# Swapping residues in a nanobody against a sigma factor domain

The target was a Chloroflexota protein containing an RNA polymerase sigma factor 70 region 1.1 domain. The sequence used may cover only one domain of it.

Target sequence: MSEQPSAPHELASPLARLFHIARQQGYLTYDDILAVMPEPDQDLDQLDRLYAALLAAGIPYGDASAFDEGAK

The site combined helices and loops, with hydrophobic and aromatic side chains lying beside acidic ones. The binder was a 125-residue nanobody.

Starting sequence: QVQLQESGGGTVQPGGSLKLSCSAAPEIVNILRAMGWFRQAPGQEREFVAGIHILGGRTYYADSVKGRFTISRDNAMNAVYLQMNSVKAEDTAVYYCAALPIGRRNIYSDEYSYWGQGTQVTVSS

Predicted structure:
């Protein structure tokens, strides 16, 4: 029986894991990014690739307070 | 239009304390790597004071202010603060908030792309 697509994100690159989160919730928080990339200043190439991809996809990112949409 | 706004400047006695604030306009926050403070005294070149990464919050200081100044950031407020303690006469300057965009990496350089209008700090007995 083939595995569900959601399981691959645990084996994927940091960028792929973050985009999986972003696709599910429609945004990315700084805490989401830090949970996957806890020392972002040690791989600025990877971080810059993330920023470029988020901006190109139109995916908003920022502090968690910016995304508490009260639609709850 | 103003994309960075400083506040908190004023007159302070030697050995005293002062806190500067800078807010970033919401439309630029997503494209910033770092925010920081520079200063310029009359007849001097503008110099780096302190900087902070937007993500992760790593801080950087000029040697002349280490142990006396502290930079911090409030992500929810899109604001950066400079706590100035044990101030000296040589700290007298116009202090500028500045922001380094994604794609630039040298936080110490003056190649920041966004600049505030400056706030005066005067250390006077």
């Amino acid at each position: 029986m083939s595995e569900q697509p959601s399981a691959p994100h645990e084996l994927a690159s940091p960028l792929a894991r973050l985009f999986h989160i972003a696709r599910q919730q429609g945004y990315l928080t700084y805490d989401d990014i830090l949970a996957v990339m806890p020392e972002p200043d040690q791989d600025l190439d990877q971080l810059d690739r993330l920023y470029a991809a988020l901006l190109a996809a139109g995916i908003p990112y920022g502090d968690a307070s910016a995304f508490d949409e009260g639609a709850k | 239009q103003v994309q960075l706004q400083e506040s908190g400047g004023g007159t302070v006695q030697p050995g005293g304390s002062l806190k500067l604030s800078c807010s970033a306009a919401p439309e630029i926050v997503n494209i910033l790597r770092a925010m920081g403070w520079f200063r310029q005294a009359p007849g001097q070149e503008r110099e780096f004071v302190a900087g902070i990464h937007i993500l992760g919050g790593r801080t950087y200081y000029a040697d002349s202010v280490k142990g006396r100044f502290t930079i911090s950031r409030d992500n929810a407020m899109n604001a950066v603060y400079l706590q100035m303690n044990s101030v000296k006469a040589e700290d007298t300057a116009v202090y500028y908030c500045a922001a380094l965009p994604i794609g630039r990496r040298n936080i110490y350089s003056d190649e920041y792309s966004y600049w505030g209008q400056g706030t005066q700090v005067t250390v006077s007995s």

Numbering runs sequentially along each chain, without an antibody scheme, and residues belong to the binder unless marked as the target's. Every structure and effect here was computed rather than measured, with outcomes based on how a predicted interface was rated.

In the starting model, the first binding loop, CDR1, set N30 against target Y61 and paired R33 with target D48. CDR2 placed I54 and L55 on a hydrophobic patch around target Y30, while CDR3 brought I102 to target Y51. Each mutant was built from and compared with the reference, the best design up to that point.

## I102Y

I102 rested against target Y51. In a word, the prediction for tyrosine here was worse, by a wide margin. The mutant could not be placed reliably on the target. Perhaps the larger ring did not fit with the loops as they stood.

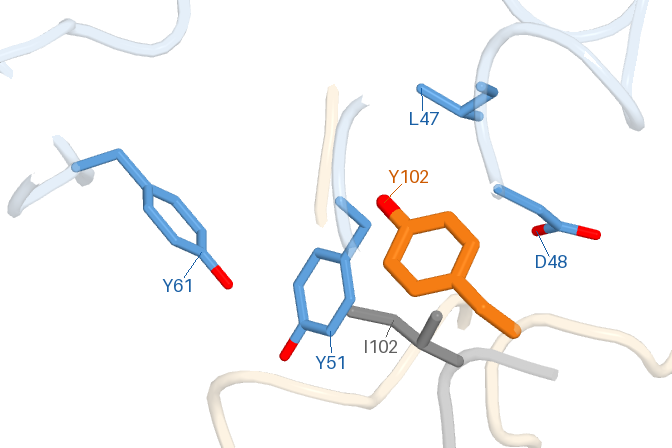
I102Y near target L47, D48, Y51 and Y61, with the old side chain gray, the new one orange and target residues blue. Throughout, dashed lines are the polar contacts of just the one model drawn; the text follows the consensus of the predictions, so the two can differ.

## I54R, Y60L and I102L

I54 and I102 met target Y30 and Y51 respectively, while Y60 in CDR2 grazed target D41. What followed these swaps was a large predicted impairment of binding. No dependable arrangement emerged, and no single swap could be blamed.

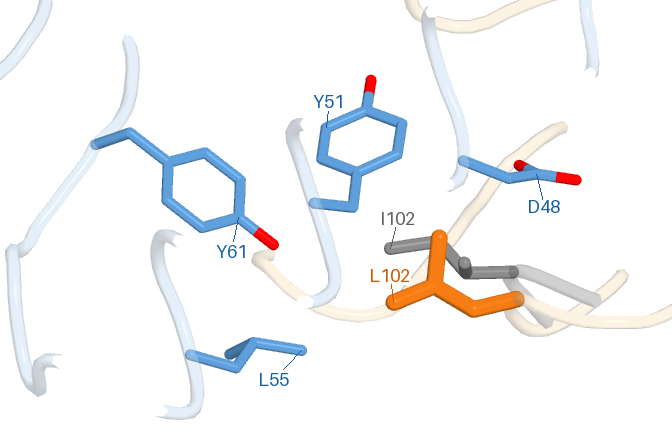
I102L, overlaid on the reference pose, near target D48, Y51, L55 and Y61.

## H53Y, L55I and R105K

H53 in CDR2 skimmed target D41, and L55 nestled among target Y30, I33, L34, P40 and L47. R105 in CDR3 touched target L44 and formed salt bridges to target D45 and D48. The modeled complex suggested essentially unchanged binding, so the reference stayed.

Y53 leaned on target D41, I55 kept the hydrophobic patch, and K105 lost the bridge to target D48. Small gains and losses may have cancelled.

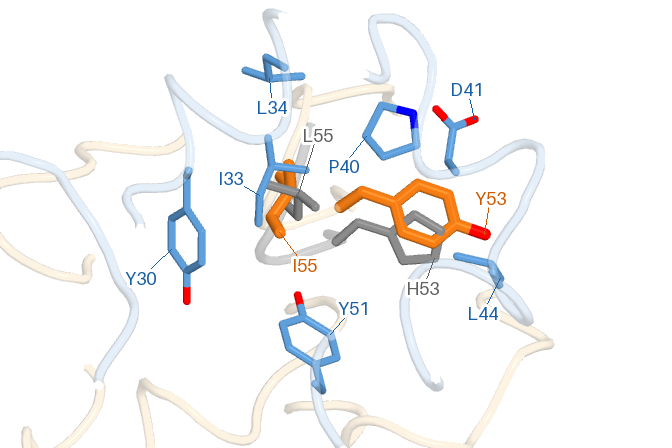
L55I and H53Y near target Y30, I33, L34, P40, D41, L44 and Y51.

## N30Q and R33K

N30 lay against target Y61 and made a backbone hydrogen bond to it, while R33 bridged to target D48. The computed verdict was better, and this mutant became the reference.

Q30 kept those contacts and added a hydrogen bond to the backbone of target I59. K33 kept the salt bridge and also touched target L47. Nearby, the G57 backbone gained a hydrogen bond to target D41. Glutamine's reach or lysine's slimmer tip may have helped, but neither was tested alone.

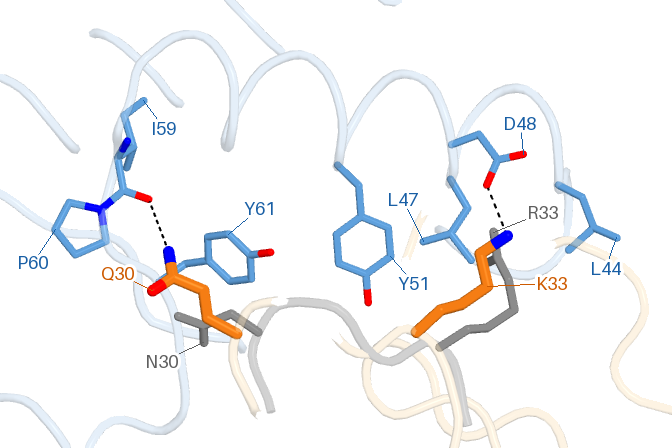
N30Q and R33K near target L44, L47, D48, Y51, I59, P60 and Y61.

## K33R, L55I and I102P

K33 engaged target L47 and D48, L55 covered the hydrophobic patch, and I102 touched target Y51 and target L55. The swaps brought a steep decline in predicted binding.

R33 lost target L47, I55 lost target L34, and P102 lost target L55. The backbone bonds from G57 and R58 to target D41 also vanished, suggesting a poorer fit across all three loops.

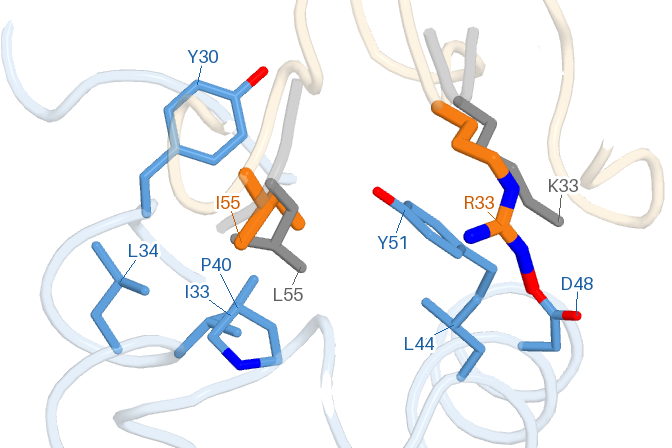
L55I and K33R near target Y30, I33, L34, P40, L44, D48 and Y51.

## I54E

I54 sat against target Y30. Modeling indicated that glutamate here greatly loosened binding. The complex had no trustworthy geometry. A carboxylate is probably a poor substitute for hydrocarbon against an aromatic ring, especially on an acidic target.

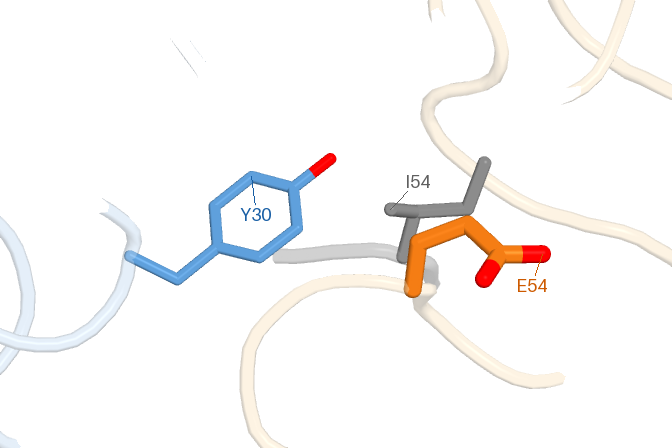
I54E beside target Y30.

## V29Y

V29 in CDR1 only brushed target Y30. Put briefly, the prediction was far worse. Y29 made similarly faint contact, and R58 gained contact with target D41, so the contacts did not explain the drop.

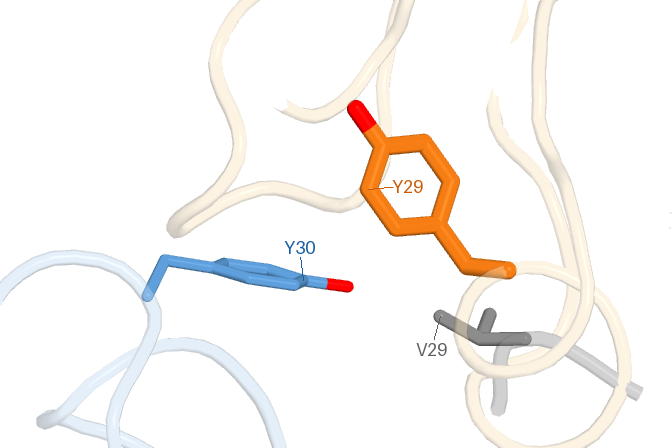
V29Y beside target Y30.

## V29T and G57F

V29 lay at the fringe of target Y30, and the G57 backbone in CDR2 bonded to target D41. Changing both severely impaired predicted binding. The binder's position became uncertain. Glycine may permit a loop shape that phenylalanine resists, though V29T could also have contributed.

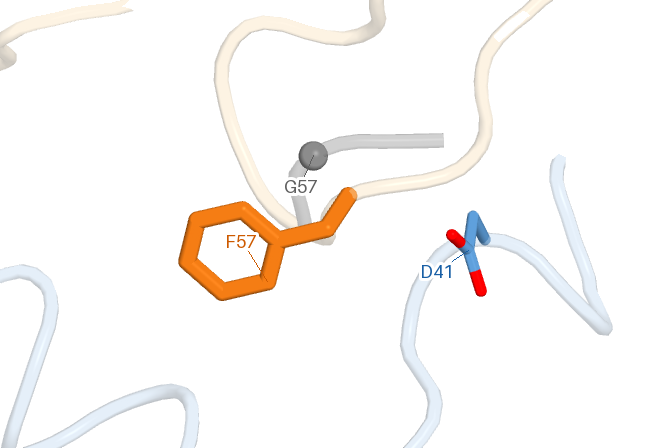
G57F beside target D41.

## I54K and I102Q

I54 contacted target Y30, while I102 contacted target Y51 and target L55. The model pointed to much weaker binding. It gave no reliable placement, plausibly because two hydrophobic contact points had turned polar together.

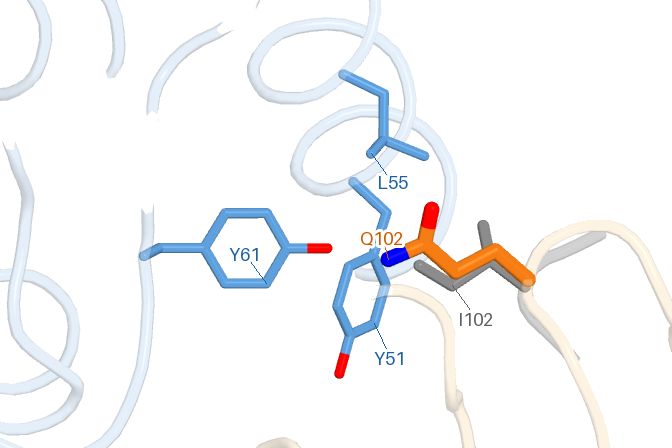
I102Q, overlaid on the reference pose, near target Y51, L55 and Y61.

## L32I

L32 in CDR1 scarcely reached target Y51. The word for this prediction was neutral, and the swap was not kept. I32 remained peripheral, which may explain the tolerance. Elsewhere, gains such as K33 meeting target Y51 came with L55 leaving target L34 and P40.

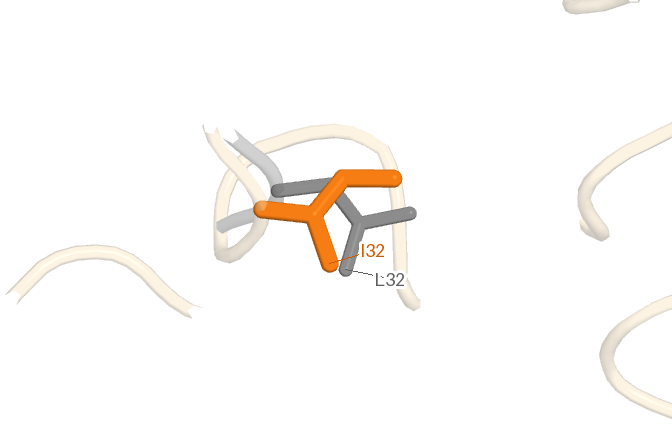
L32I, with no target residue close enough to draw.

## H53E and Y60R

H53 touched and hydrogen-bonded to target D41, while Y60 just reached target L44. A large loss of predicted binding followed the swaps. No convincing complex formed. Repulsion between E53 and target D41 is a reasonable guess, although Y60R was not tested separately.

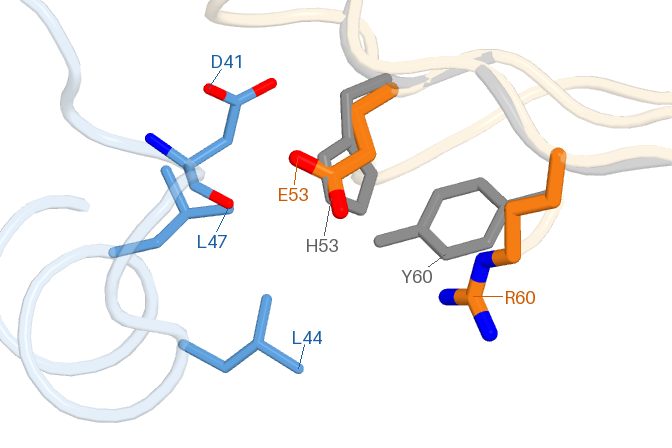
H53E and Y60R, overlaid on the reference pose, near target D41, L44 and L47.

## H53F

This mutant replaced only H53, the hydrogen-bond partner of target D41. The modeled complex suggested tighter binding, and it became the reference.

F53 gave up the hydrogen bond but lay against target D41, L44 and L47. R58 gained a hydrogen bond to the backbone of target D41, and the G103 backbone gained one to target D48. Covering the leucines with a nonpolar ring probably outweighed the lost polar contact.

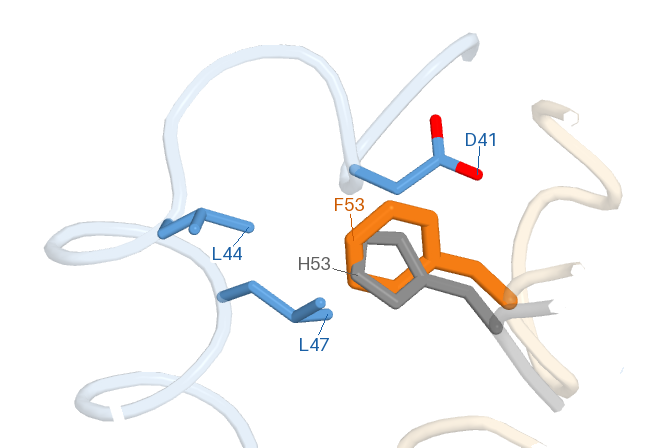
H53F near target D41, L44 and L47.

## V29P, I54E and I102Y

V29 grazed target Y30, I54 pressed against it, and I102 met target Y51. In short, the computed result was far worse. Contacts could not be read reliably. I54E was a likely contributor, having been damaging alone.

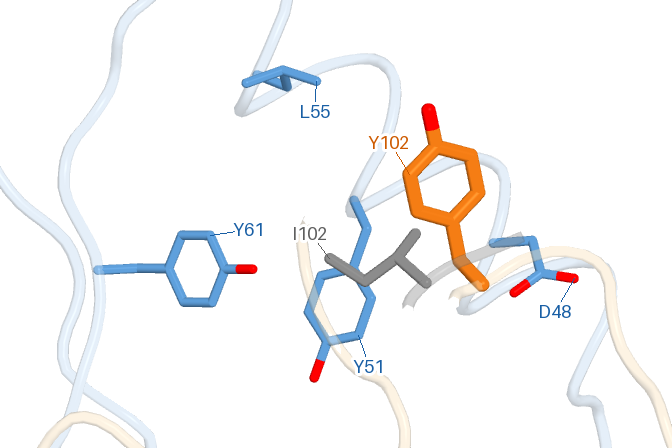
I102Y near target D48, Y51, L55 and Y61.

## I31S and I54E

I31 in CDR1 had no consistent partner, whereas I54 leaned on target Y30. After these swaps, predicted binding fell sharply.

E54 hardly reached target Y30, framework residue N75 lost that ring, and Q30 no longer lay against target Y61. This again suggested a need for hydrophobic contact at position 54, without clearing I31S.

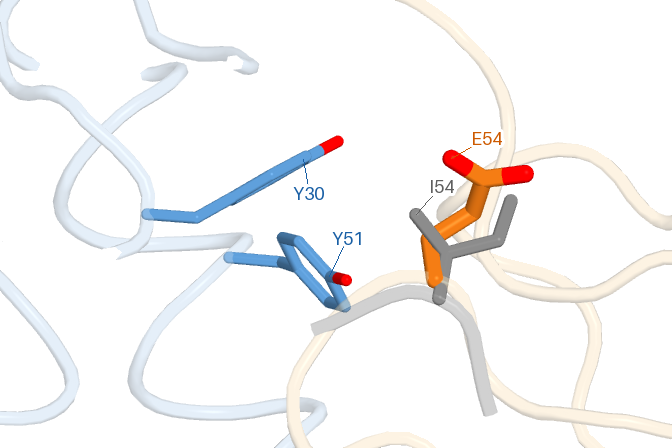
I54E near target Y30 and Y51.

## Q30N, K33R and S109G

Q30 touched target L55 and Y61, K33 engaged target L47 and D48, and S109 in CDR3 made no lasting contact. The model suggested that the swaps loosened binding greatly.

N30 retained only its backbone bond and R33 only its salt bridge. G57 and R58 lost hydrogen bonds to target D41, although R58 gained a salt bridge there. The result supported the Q30 and K33 pairing, though S109G may have mattered too.

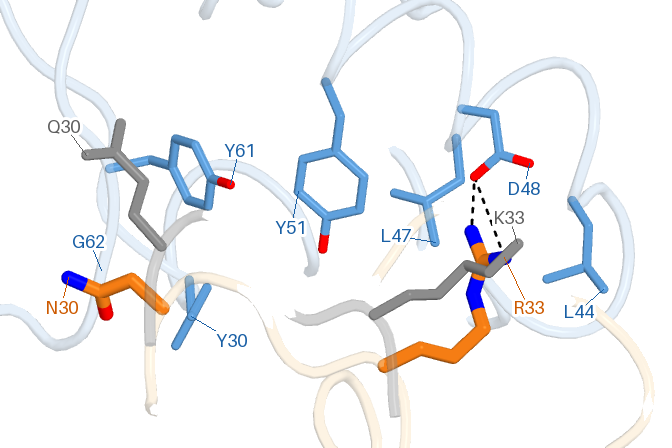
Q30N and K33R near target Y30, L44, L47, D48, Y51, Y61 and G62.

## V29P, L32F and I102Y

V29 and L32 lightly touched target Y30 and Y51 respectively, while I102 rested on target Y51. In one word, the prediction was better, and all three swaps entered the reference.

P29 had no stable contact, the F32 backbone hydrogen-bonded to target Y51, and Y102 spread across target Y51, A52 and L55. I102Y had fared badly alone in the starting design, so its value apparently depended on its surroundings. The earlier mutant with V29P and I102Y carried I54E and lacked L32F, and either difference could have mattered.

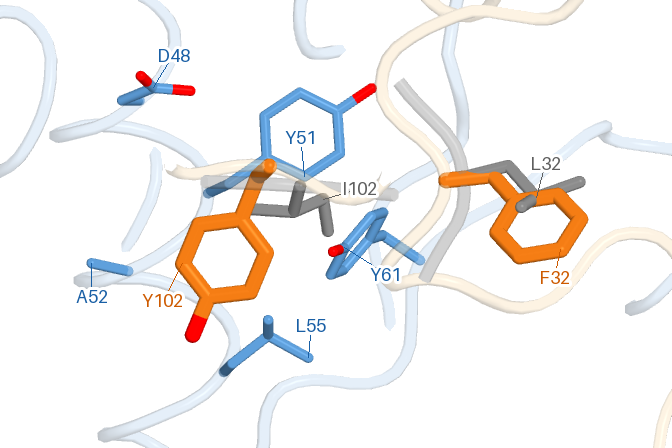
I102Y and L32F near target D48, Y51, A52, L55 and Y61.

## F53R

F53 covered target D41, L44 and L47. Arginine in its place brought a major predicted impairment. The binder found no well-defined position. Any attraction to target D41 apparently could not replace the ring's contact with the leucines.

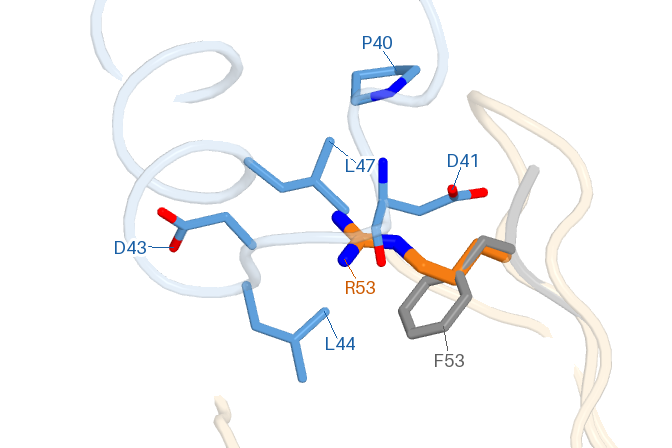
F53R, overlaid on the reference pose, near target P40, D41, D43, L44 and L47.

## F53A

This swap removed the ring that lay against target D41, L44 and L47. Modeling suggested far looser binding. The geometry was again uncertain, but alanine, although nonpolar, was probably too small to cover that surface.

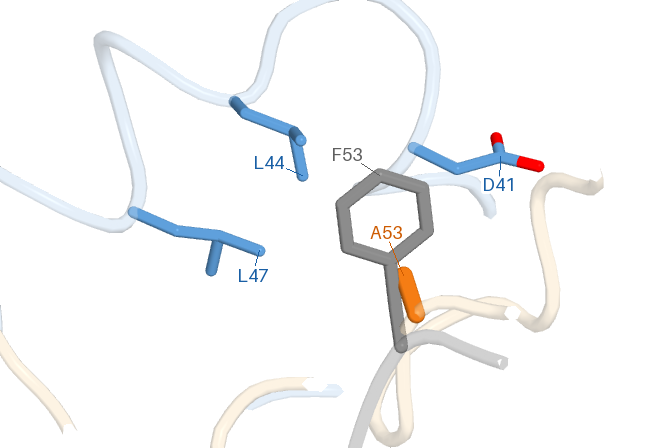
F53A near target D41, L44 and L47.

## The resulting design

The best design overall carried V29P, N30Q, L32F, R33K, H53F and I102Y. It was predicted to bind far better than the start, with a confidently modeled interface.

Final sequence: QVQLQESGGGTVQPGGSLKLSCSAAPEIPQIFKAMGWFRQAPGQEREFVAGIFILGGRTYYADSVKGRFTISRDNAMNAVYLQMNSVKAEDTAVYYCAALPYGRRNIYSDEYSYWGQGTQVTVSS

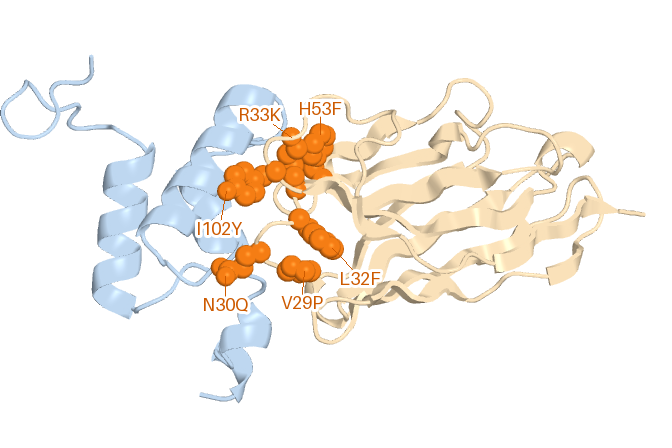
The whole final complex, with the target pale blue, the binder pale orange and side chains that differ from the start as orange spheres.

## What this target wants from a binder

The predictions favored a hydrophobic CDR2: phenylalanine at 53 against target L44 and L47, isoleucine at 54 against target Y30, and an aliphatic residue at 55 against target Y30, I33 and P40. Tyrosine at 102 covered the helix around target Y51, but was favored only alongside P29 and F32.

Around these contacts, the models preferred Q30 at target Y61 together with K33, which combined a salt bridge to target D48 with nonpolar contact. Backbone hydrogen bonds tied G57 and R58 to target D41, G103 to target D48, and F32 to target Y51.

The predictions argued against charge at 53 or 54, alanine at 53, and tyrosine at 29. Bulk at 57 and a return to arginine at 33 also looked unfavorable, though only in combined swaps. Despite the target's acidity, positive charge was no substitute for a well-fitting hydrophobic side chain in these models.